Biochemist: The surface our nanobody covers belongs to a putative 3-methyladenine DNA glycosylase from Chlorobium phaeovibrioides. It is a mostly greasy, tyrosine-rich patch of strands, edged by loops that carry arginines and a glutamate. Residues are numbered sequentially along each chain shown, so antibody numbering schemes don't apply.
Target sequence: MERLEKQFFIIPTLQLATALLGKTFVRILPGNRVLKGRIVETEAYLGEGDEASHAWRGKTDRNAPMFEAPGTLYVYFVYGCHHLVNIVSEPRETAGAVLLRAMEPLEGQGFMERQRGTASASDLMSGPAKIAQALDINRSHSGSDLFSGEFFLENAPRIPENQIGTSSRIGISRGRELQWRKFVIGSPHLSQGQPS
Starting nanobody: QVQLVESGGGSAQPGGSLRLSCAVSGSLSGHIVYGWFRQAPGKQRELVARIFEFLGIINYADSVKGRFTISRDNGWNTVYLQSNSLKPEDSAVYYCNVVEFNIIRQEEYDYWGQGTQVTVSS
What holds the two together at the outset?

Structural biologist: In the model, all three CDR loops take part. From CDR1, the binder's His31 hydrogen-bonds to the target's Tyr45. From CDR2, Phe52, Phe54 and Leu55 cover target residues including Tyr79, His82 and Leu84. From CDR3, Ile103 and Ile104 fill a greasy area around Tyr45, while Glu108 bonds to Tyr76. The structures are computed, and so is every verdict we discuss: better or worse means a predicted interface score, not a measured affinity. Whether any version really binds is unknown.

Biochemist: The first trial combines H31E in CDR1, R50K in CDR2, and F101L and I103K in CDR3. How does it fare?

Structural biologist: Computed binding goes down sharply, and the starting design remains the incumbent. The model finds no pose it can trust, so only the old contacts are informative. His31 bonds to the target's Tyr45, Arg50 rests on Tyr79, Phe101 covers Tyr76 and Val78, and Ile103 sits against Tyr45, Tyr76 and Leu84. A likely contributor is I103K, which brings a charge to a greasy spot, but the four swaps can't be separated.

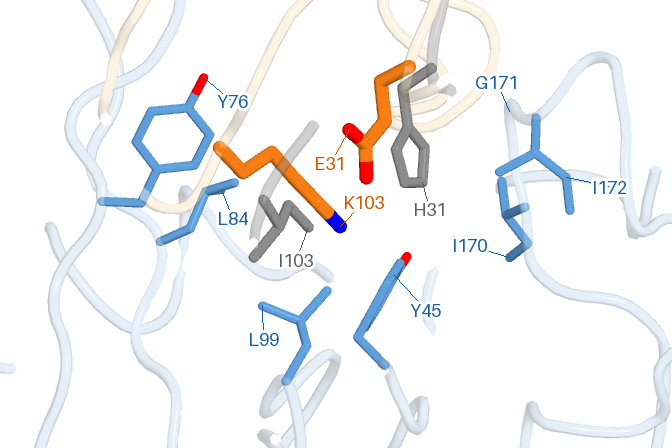
H31E and I103K laid onto the earlier design's pose, with old side chains gray, new ones orange and target residues, including Tyr45, Leu84 and Gly171, blue. Here and below, any dashes link polar atoms that lie close in one sampled model; the text goes by what most predictions agree on, which may be fewer bonds.

Biochemist: Next, S27N in CDR1 joins L55S in CDR2.

Structural biologist: This pair is predicted to be strongly deleterious, so the incumbent stays. The binder's Leu55 touches the target's His82, Pro128 and Ala129; Ser55 keeps only Pro128. Ser27 has a hydrogen bond to Arg174 that Asn27 loses. Serine is small and polar, so it probably covers this greasy patch poorly, though the trial doesn't show how much each swap costs.

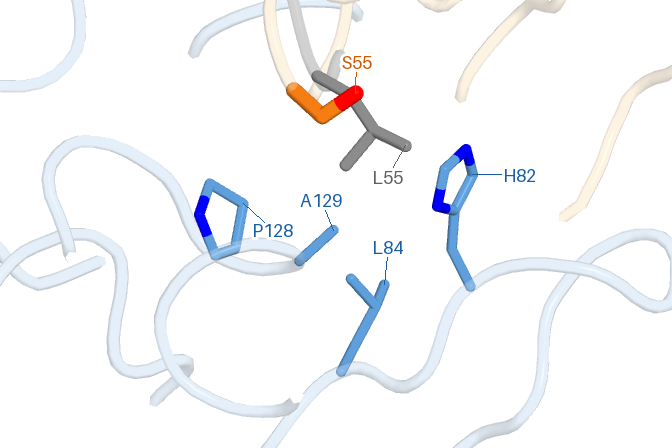
L55S beside the target's His82, Leu84, Pro128 and Ala129.

Biochemist: Now a single swap in CDR2, F52M.

Structural biologist: Predicted binding is essentially unchanged, and the incumbent is kept. Phe52 lies on the target's Val78, Tyr79 and His82, whereas Met52 holds on to Tyr79 alone. Methionine is also large and greasy, which may be why the narrower contact costs so little.

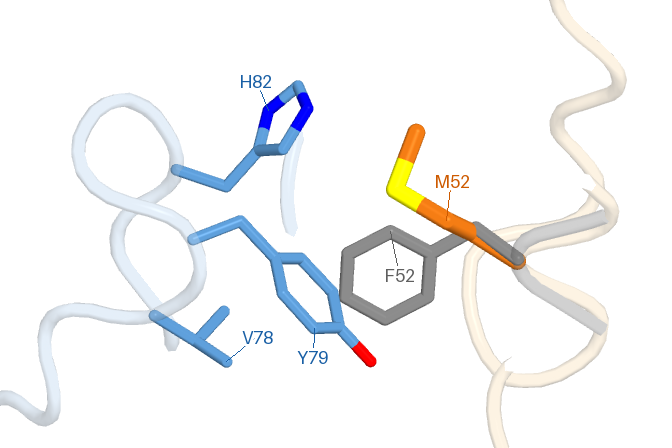
F52M beside the target's Val78, Tyr79 and His82.

Biochemist: The fourth trial takes L28W from CDR1, F52V and I57R from CDR2, and E108W from CDR3.

Structural biologist: Predicted affinity decreases by a wide margin, so nothing carries forward. Again there is no reliable pose. What is at stake includes Leu28's backbone bonds to the target's Ser173 and Arg174, and Glu108's side-chain bonds to Tyr76 and to the backbone of Tyr79. Tryptophan can't replace the acid's charge, a plausible part of the damage, but four swaps together leave the blame shared.

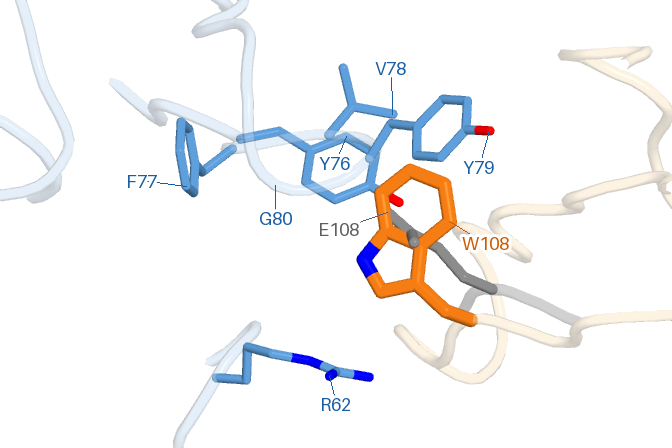
E108W laid onto the earlier design's pose, near the target's Arg62, Tyr76 and Tyr79.

Biochemist: What about two tyrosines, I32Y in CDR1 and F54Y in CDR2?

Structural biologist: Together they are predicted to be very harmful, and the incumbent survives. The pose is lost here too. Before the change, Phe54 nestles against the target's Leu84, Leu99 and Pro128, and Ile32 touches Ser173 while pairing backbone to backbone with Gly171. Tyrosine's extra hydroxyl may sit badly among those greasy neighbours of Phe54, but either swap could be responsible.

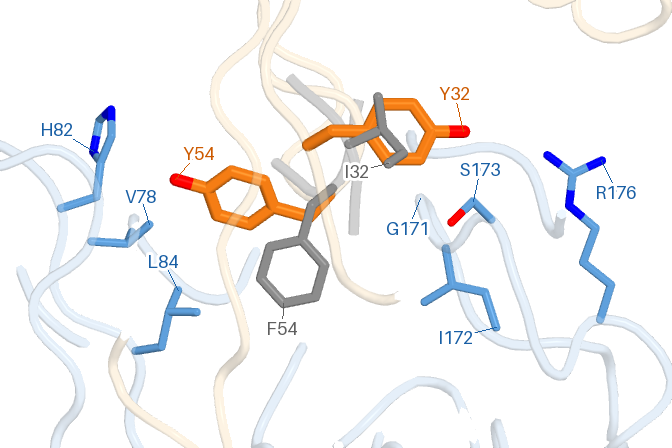
I32Y and F54Y near the target's Leu84, Gly171 and Ser173.

Biochemist: The sixth trial goes to glycine twice: I32G in CDR1 and Q106G in CDR3.

Structural biologist: Predicted binding is improved, and I32G/Q106G becomes the incumbent. On paper, much disappears. Gln106 bonds to the target's Arg62 and Tyr74 and lies against both, while Gly106 merely grazes that area; Gly32 loses Ile32's firm contacts with Gly171 and Ser173. In partial exchange, the binder's Arg105 gains a backbone bond to Asn63, and Asn74 a bond to Arg176. These contacts don't really explain the gain, and the two glycines are never tested apart.

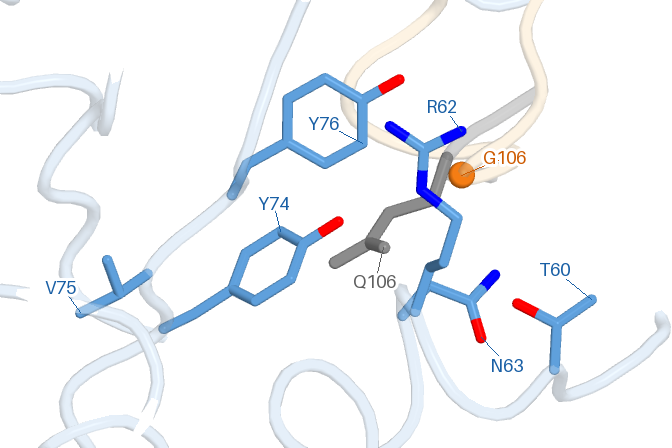
Q106G near the target's Arg62, Asn63, Tyr74 and Tyr76.

Biochemist: On that background come F52M and F54L in CDR2, with F101A and N102F in CDR3.

Structural biologist: The set is predicted to be beneficial, and all four swaps join the incumbent. Met52 stays on the target's Tyr79 and His82. Leu54 keeps its backbone bond to Arg101 but gives up Phe54's packing on Leu84, Leu99 and Pro128. Ala101 trades Tyr76 and Val78 for Tyr79, and Phe102 rests on Glu51, where Asn102 had touched Ser53. Elsewhere, the binder's Ser29 now bonds to Arg174. Smaller greasy side chains may let the loops settle differently, but no single swap can claim the credit.

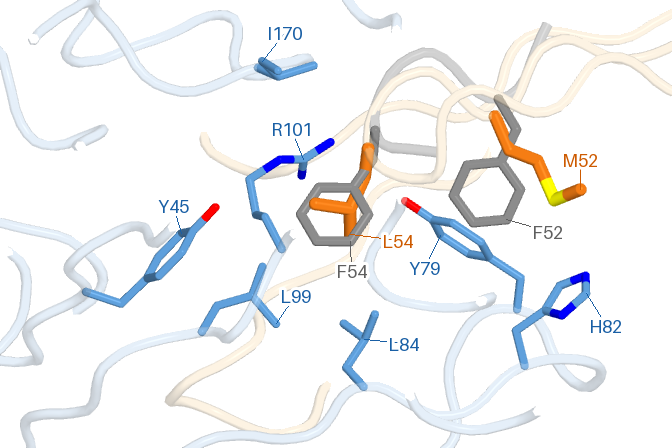
F52M and F54L near the target's Tyr79, His82, Leu84 and Arg101.

Biochemist: Then L54S alone, in CDR2.

Structural biologist: Computed binding falls steeply, so Leu54 stays. Curiously, Ser54 retains the backbone bond to the target's Arg101 and adds one from its side chain. Meanwhile Leu55 loses Val78, and Glu108 loses its bond to Tyr76. The likeliest reading is that a polar side chain suits this greasy neighbourhood poorly, and that one more hydrogen bond doesn't compensate.

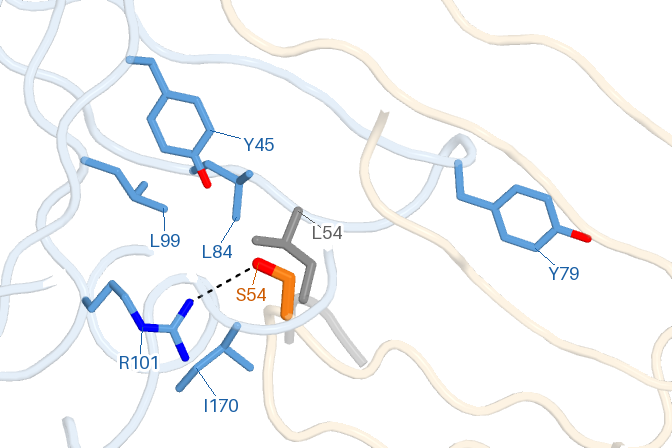
L54S near the target's Leu84, Leu99 and Arg101.

Biochemist: Another foursome: S29Q in CDR1, with M52E, E53T and L55Y in CDR2.

Structural biologist: It is predicted to be highly deleterious, and the incumbent holds. No dependable pose emerges. The incumbent's Ser29 bonds to the target's Arg174, Met52 covers Tyr79 and His82, and Leu55 reaches Val78, Tyr79, His82 and Ala129; Glu53 has little contact to lose. M52E puts a charge where a greasy side chain sat, which may hurt, but the trial doesn't isolate it.

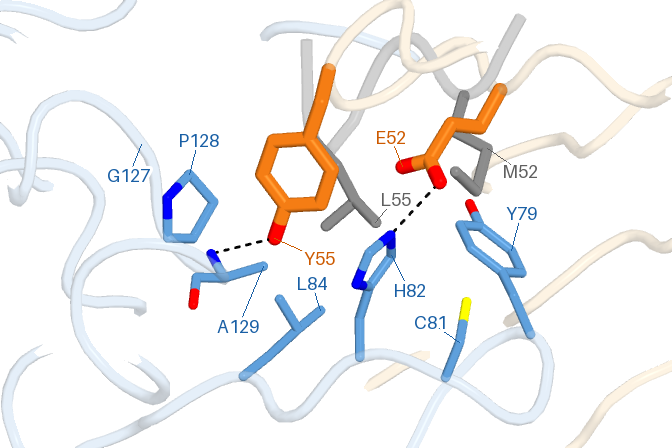
M52E and L55Y near the target's Tyr79, His82, Pro128 and Ala129.

Biochemist: E108F in CDR3 comes by itself. What happens?

Structural biologist: Predicted affinity drops heavily, and Glu108 is retained. Its side chain bonds to the target's Tyr76 and to the backbone of Tyr79, and also lies against Val78 and Tyr79. Phe108 only grazes Arg62 and Tyr76. Since nothing else changes, the loss belongs to this swap, most likely because phenylalanine can't make the acid's hydrogen bonds.

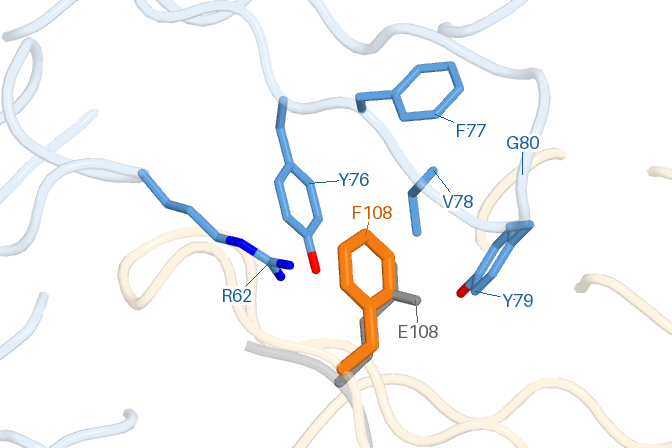
E108F near the target's Arg62, Tyr76, Val78 and Tyr79.

Biochemist: Now V33A in CDR1, M52E in CDR2, and A101G and F102Q in CDR3.

Structural biologist: This combination is predicted to be severely harmful, so none of it is kept. Yet several contacts persist: Ala33 and Glu52 still touch the target's Tyr79, Glu52 bonds to His82, and Gln102 stays on Glu51 while bonding to Ser53. Gly101 loses its packing on Tyr79, and Ser29 its bond to Arg174. Those losses look too modest to account for the size of the drop, and the swaps remain entangled.

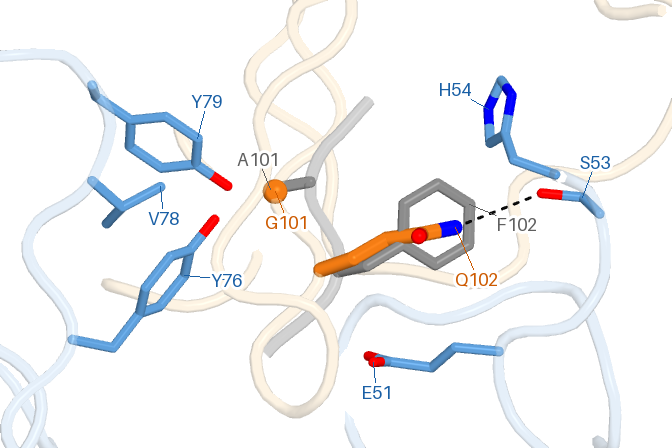
A101G and F102Q near the target's Glu51, Ser53, Tyr76 and Tyr79.

Biochemist: L28Y, a single change in CDR1?

Structural biologist: Predicted binding is reduced, plainly but less drastically than in most of the failures so far, and Leu28 stays. Tyr28 actually gains packing and a backbone bond to the target's Ser173, where Leu28 has only a light touch. In return, Ser29 loses Arg174, His31 loses the backbone of Gly171, and Phe102 loses Glu51. Perhaps the bulkier aromatic ring disturbs its neighbours more than it helps.

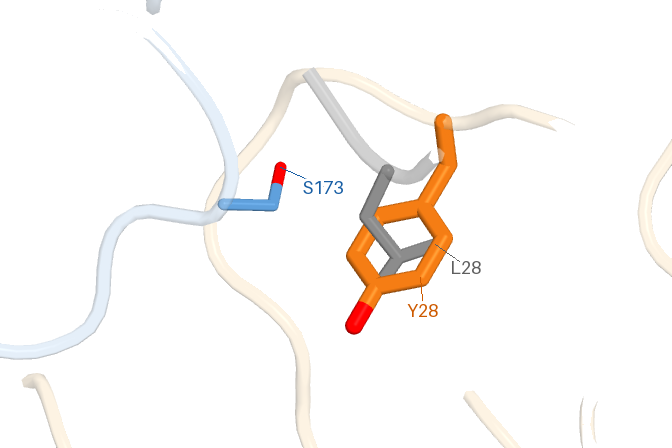
L28Y beside the target's Ser173.

Biochemist: The thirteenth trial is L28F and S29D in CDR1, L55F in CDR2 and I103P in CDR3.

Structural biologist: Computed binding collapses, and the incumbent is untouched. The pose can't be trusted. Ile103 packs on the target's Tyr45 and Leu84, and its backbone bonds to Glu51 and Tyr74. Proline is rigid and lacks the usual backbone hydrogen, so I103P is a reasonable suspect. S29D places an acid near Arg174, which sounds attractive, but it can't be judged in this company.

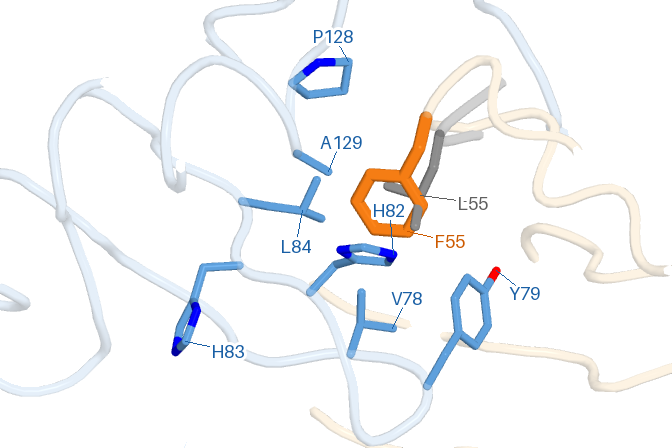
L55F near the target's Val78, Tyr79, His82 and Ala129.

Biochemist: And L54V/L55F in CDR2 with I103R/R105L in CDR3?

Structural biologist: That set is predicted to be very damaging too, with no credible pose, so the incumbent continues. Arg105 matters here: its side chain bonds to the backbone of the target's Glu51 and packs on Glu51 and Trp56, while its own backbone bonds to Glu51 and Asn63. Moving the charge from 105 to 103 probably suits neither site, since Leu105 can't pair with an acid and Arg103 lands beside Leu84. The CDR2 swaps may contribute as well.

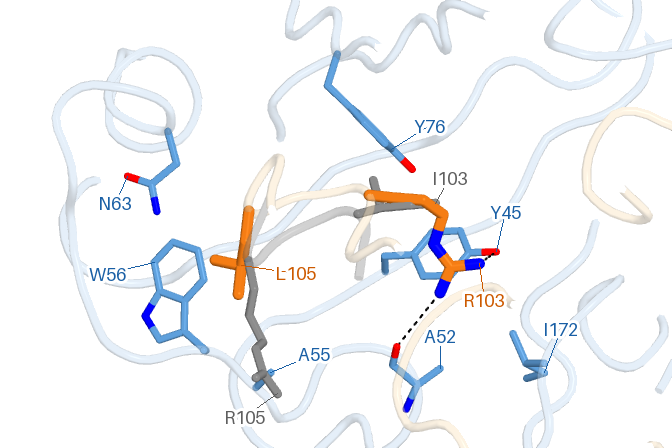
I103R and R105L near the target's Tyr45, Trp56 and Asn63.

Biochemist: Next are two larger aromatics in CDR2, L55W and I57F.

Structural biologist: Predicted affinity decreases greatly, and both are dropped. Locally, contact increases: Trp55 spreads over the target's Tyr76, Val78, Cys81, His82, Leu84 and Ala129, and Phe57 reaches His82, Ala129 and Lys130. But His31 loses its bonds to the backbones of Ile170 and Gly171, and Val33 loses Tyr79. The added bulk may push CDR1 out of place, though the swaps aren't separated.

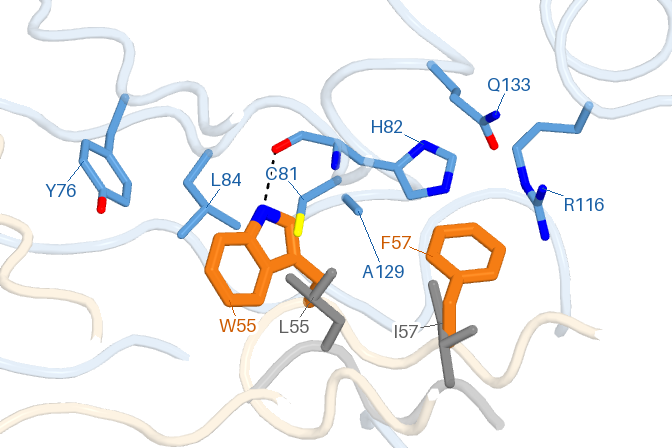
L55W and I57F near the target's Tyr76, His82, Leu84 and Ala129.

Biochemist: V33A now appears alone in CDR1.

Structural biologist: It is predicted to be helpful, and it joins the incumbent. Ala33 still packs on the target's Tyr79, as Val33 does. His31 gains a backbone bond to Tyr79, and Ile104 reaches Ala97, while Leu55 lets go of Tyr79. A smaller side chain may allow a closer fit. It also suggests that the earlier failure containing V33A came from its partners.

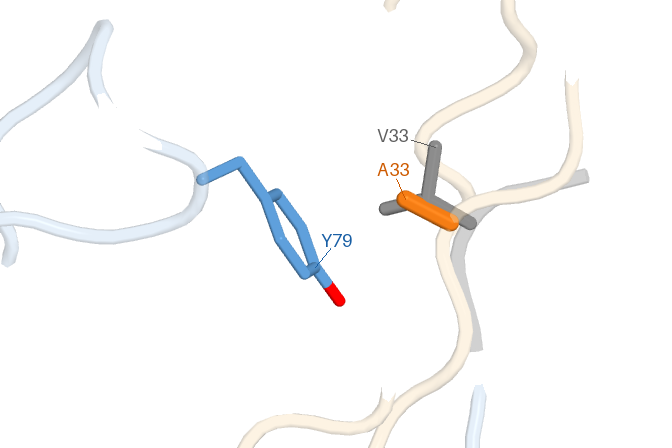
V33A beside the target's Tyr79.

Biochemist: With the trials complete, which design stands best overall?

Structural biologist: The one carrying I32G/Q106G, F52M/F54L/F101A/N102F and V33A. It is predicted to be far better than the start, and the model is confident of its interface.
Best design: QVQLVESGGGSAQPGGSLRLSCAVSGSLSGHGAYGWFRQAPGKQRELVARIMELLGIINYADSVKGRFTISRDNGWNTVYLQSNSLKPEDSAVYYCNVVEAFIIRGEEYDYWGQGTQVTVSS

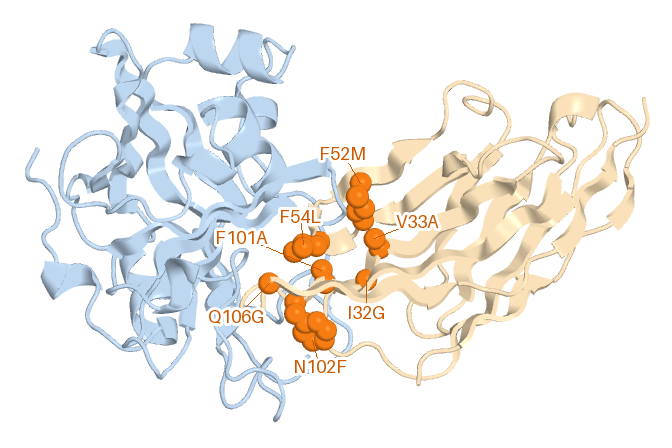
The whole final complex, with the target pale blue, the binder pale orange, and side chains that differ from the start shown as orange spheres.

Biochemist: So what does this target want from a binder?

Structural biologist: The predictions favor an acid at binder position 108, facing the target's Tyr76 and Tyr79; this is among the clearest lessons, because E108F fails alone. They also favor a greasy side chain at 54, where serine alone fails. Leucine works there in company, without proving better than phenylalanine. At 52, methionine matches phenylalanine, while glutamate appears only in failing sets. At 33, small alanine beats valine against Tyr79.

Biochemist: And the less certain positions?

Structural biologist: Leucine at 55 looks right for the patch around His82, since serine, tyrosine, phenylalanine and tryptophan all sit in losing combinations, but none is tested alone. Isoleucine at 103, near Tyr45 and Leu84, has the same kind of support: lysine, proline and arginine each fail in company. Ile104 packs widely around Tyr45 and Met66 and is never changed, and Arg105 by Glu51 is best left alone. Glycines at 32 and 106 are favored only as a pair. What to avoid is charge or small polar groups in the greasy centre, and extra bulk in CDR1 or at 55. Above all, don't just count contacts: Trp55 and Tyr28 gain them locally and are still predicted to bind worse.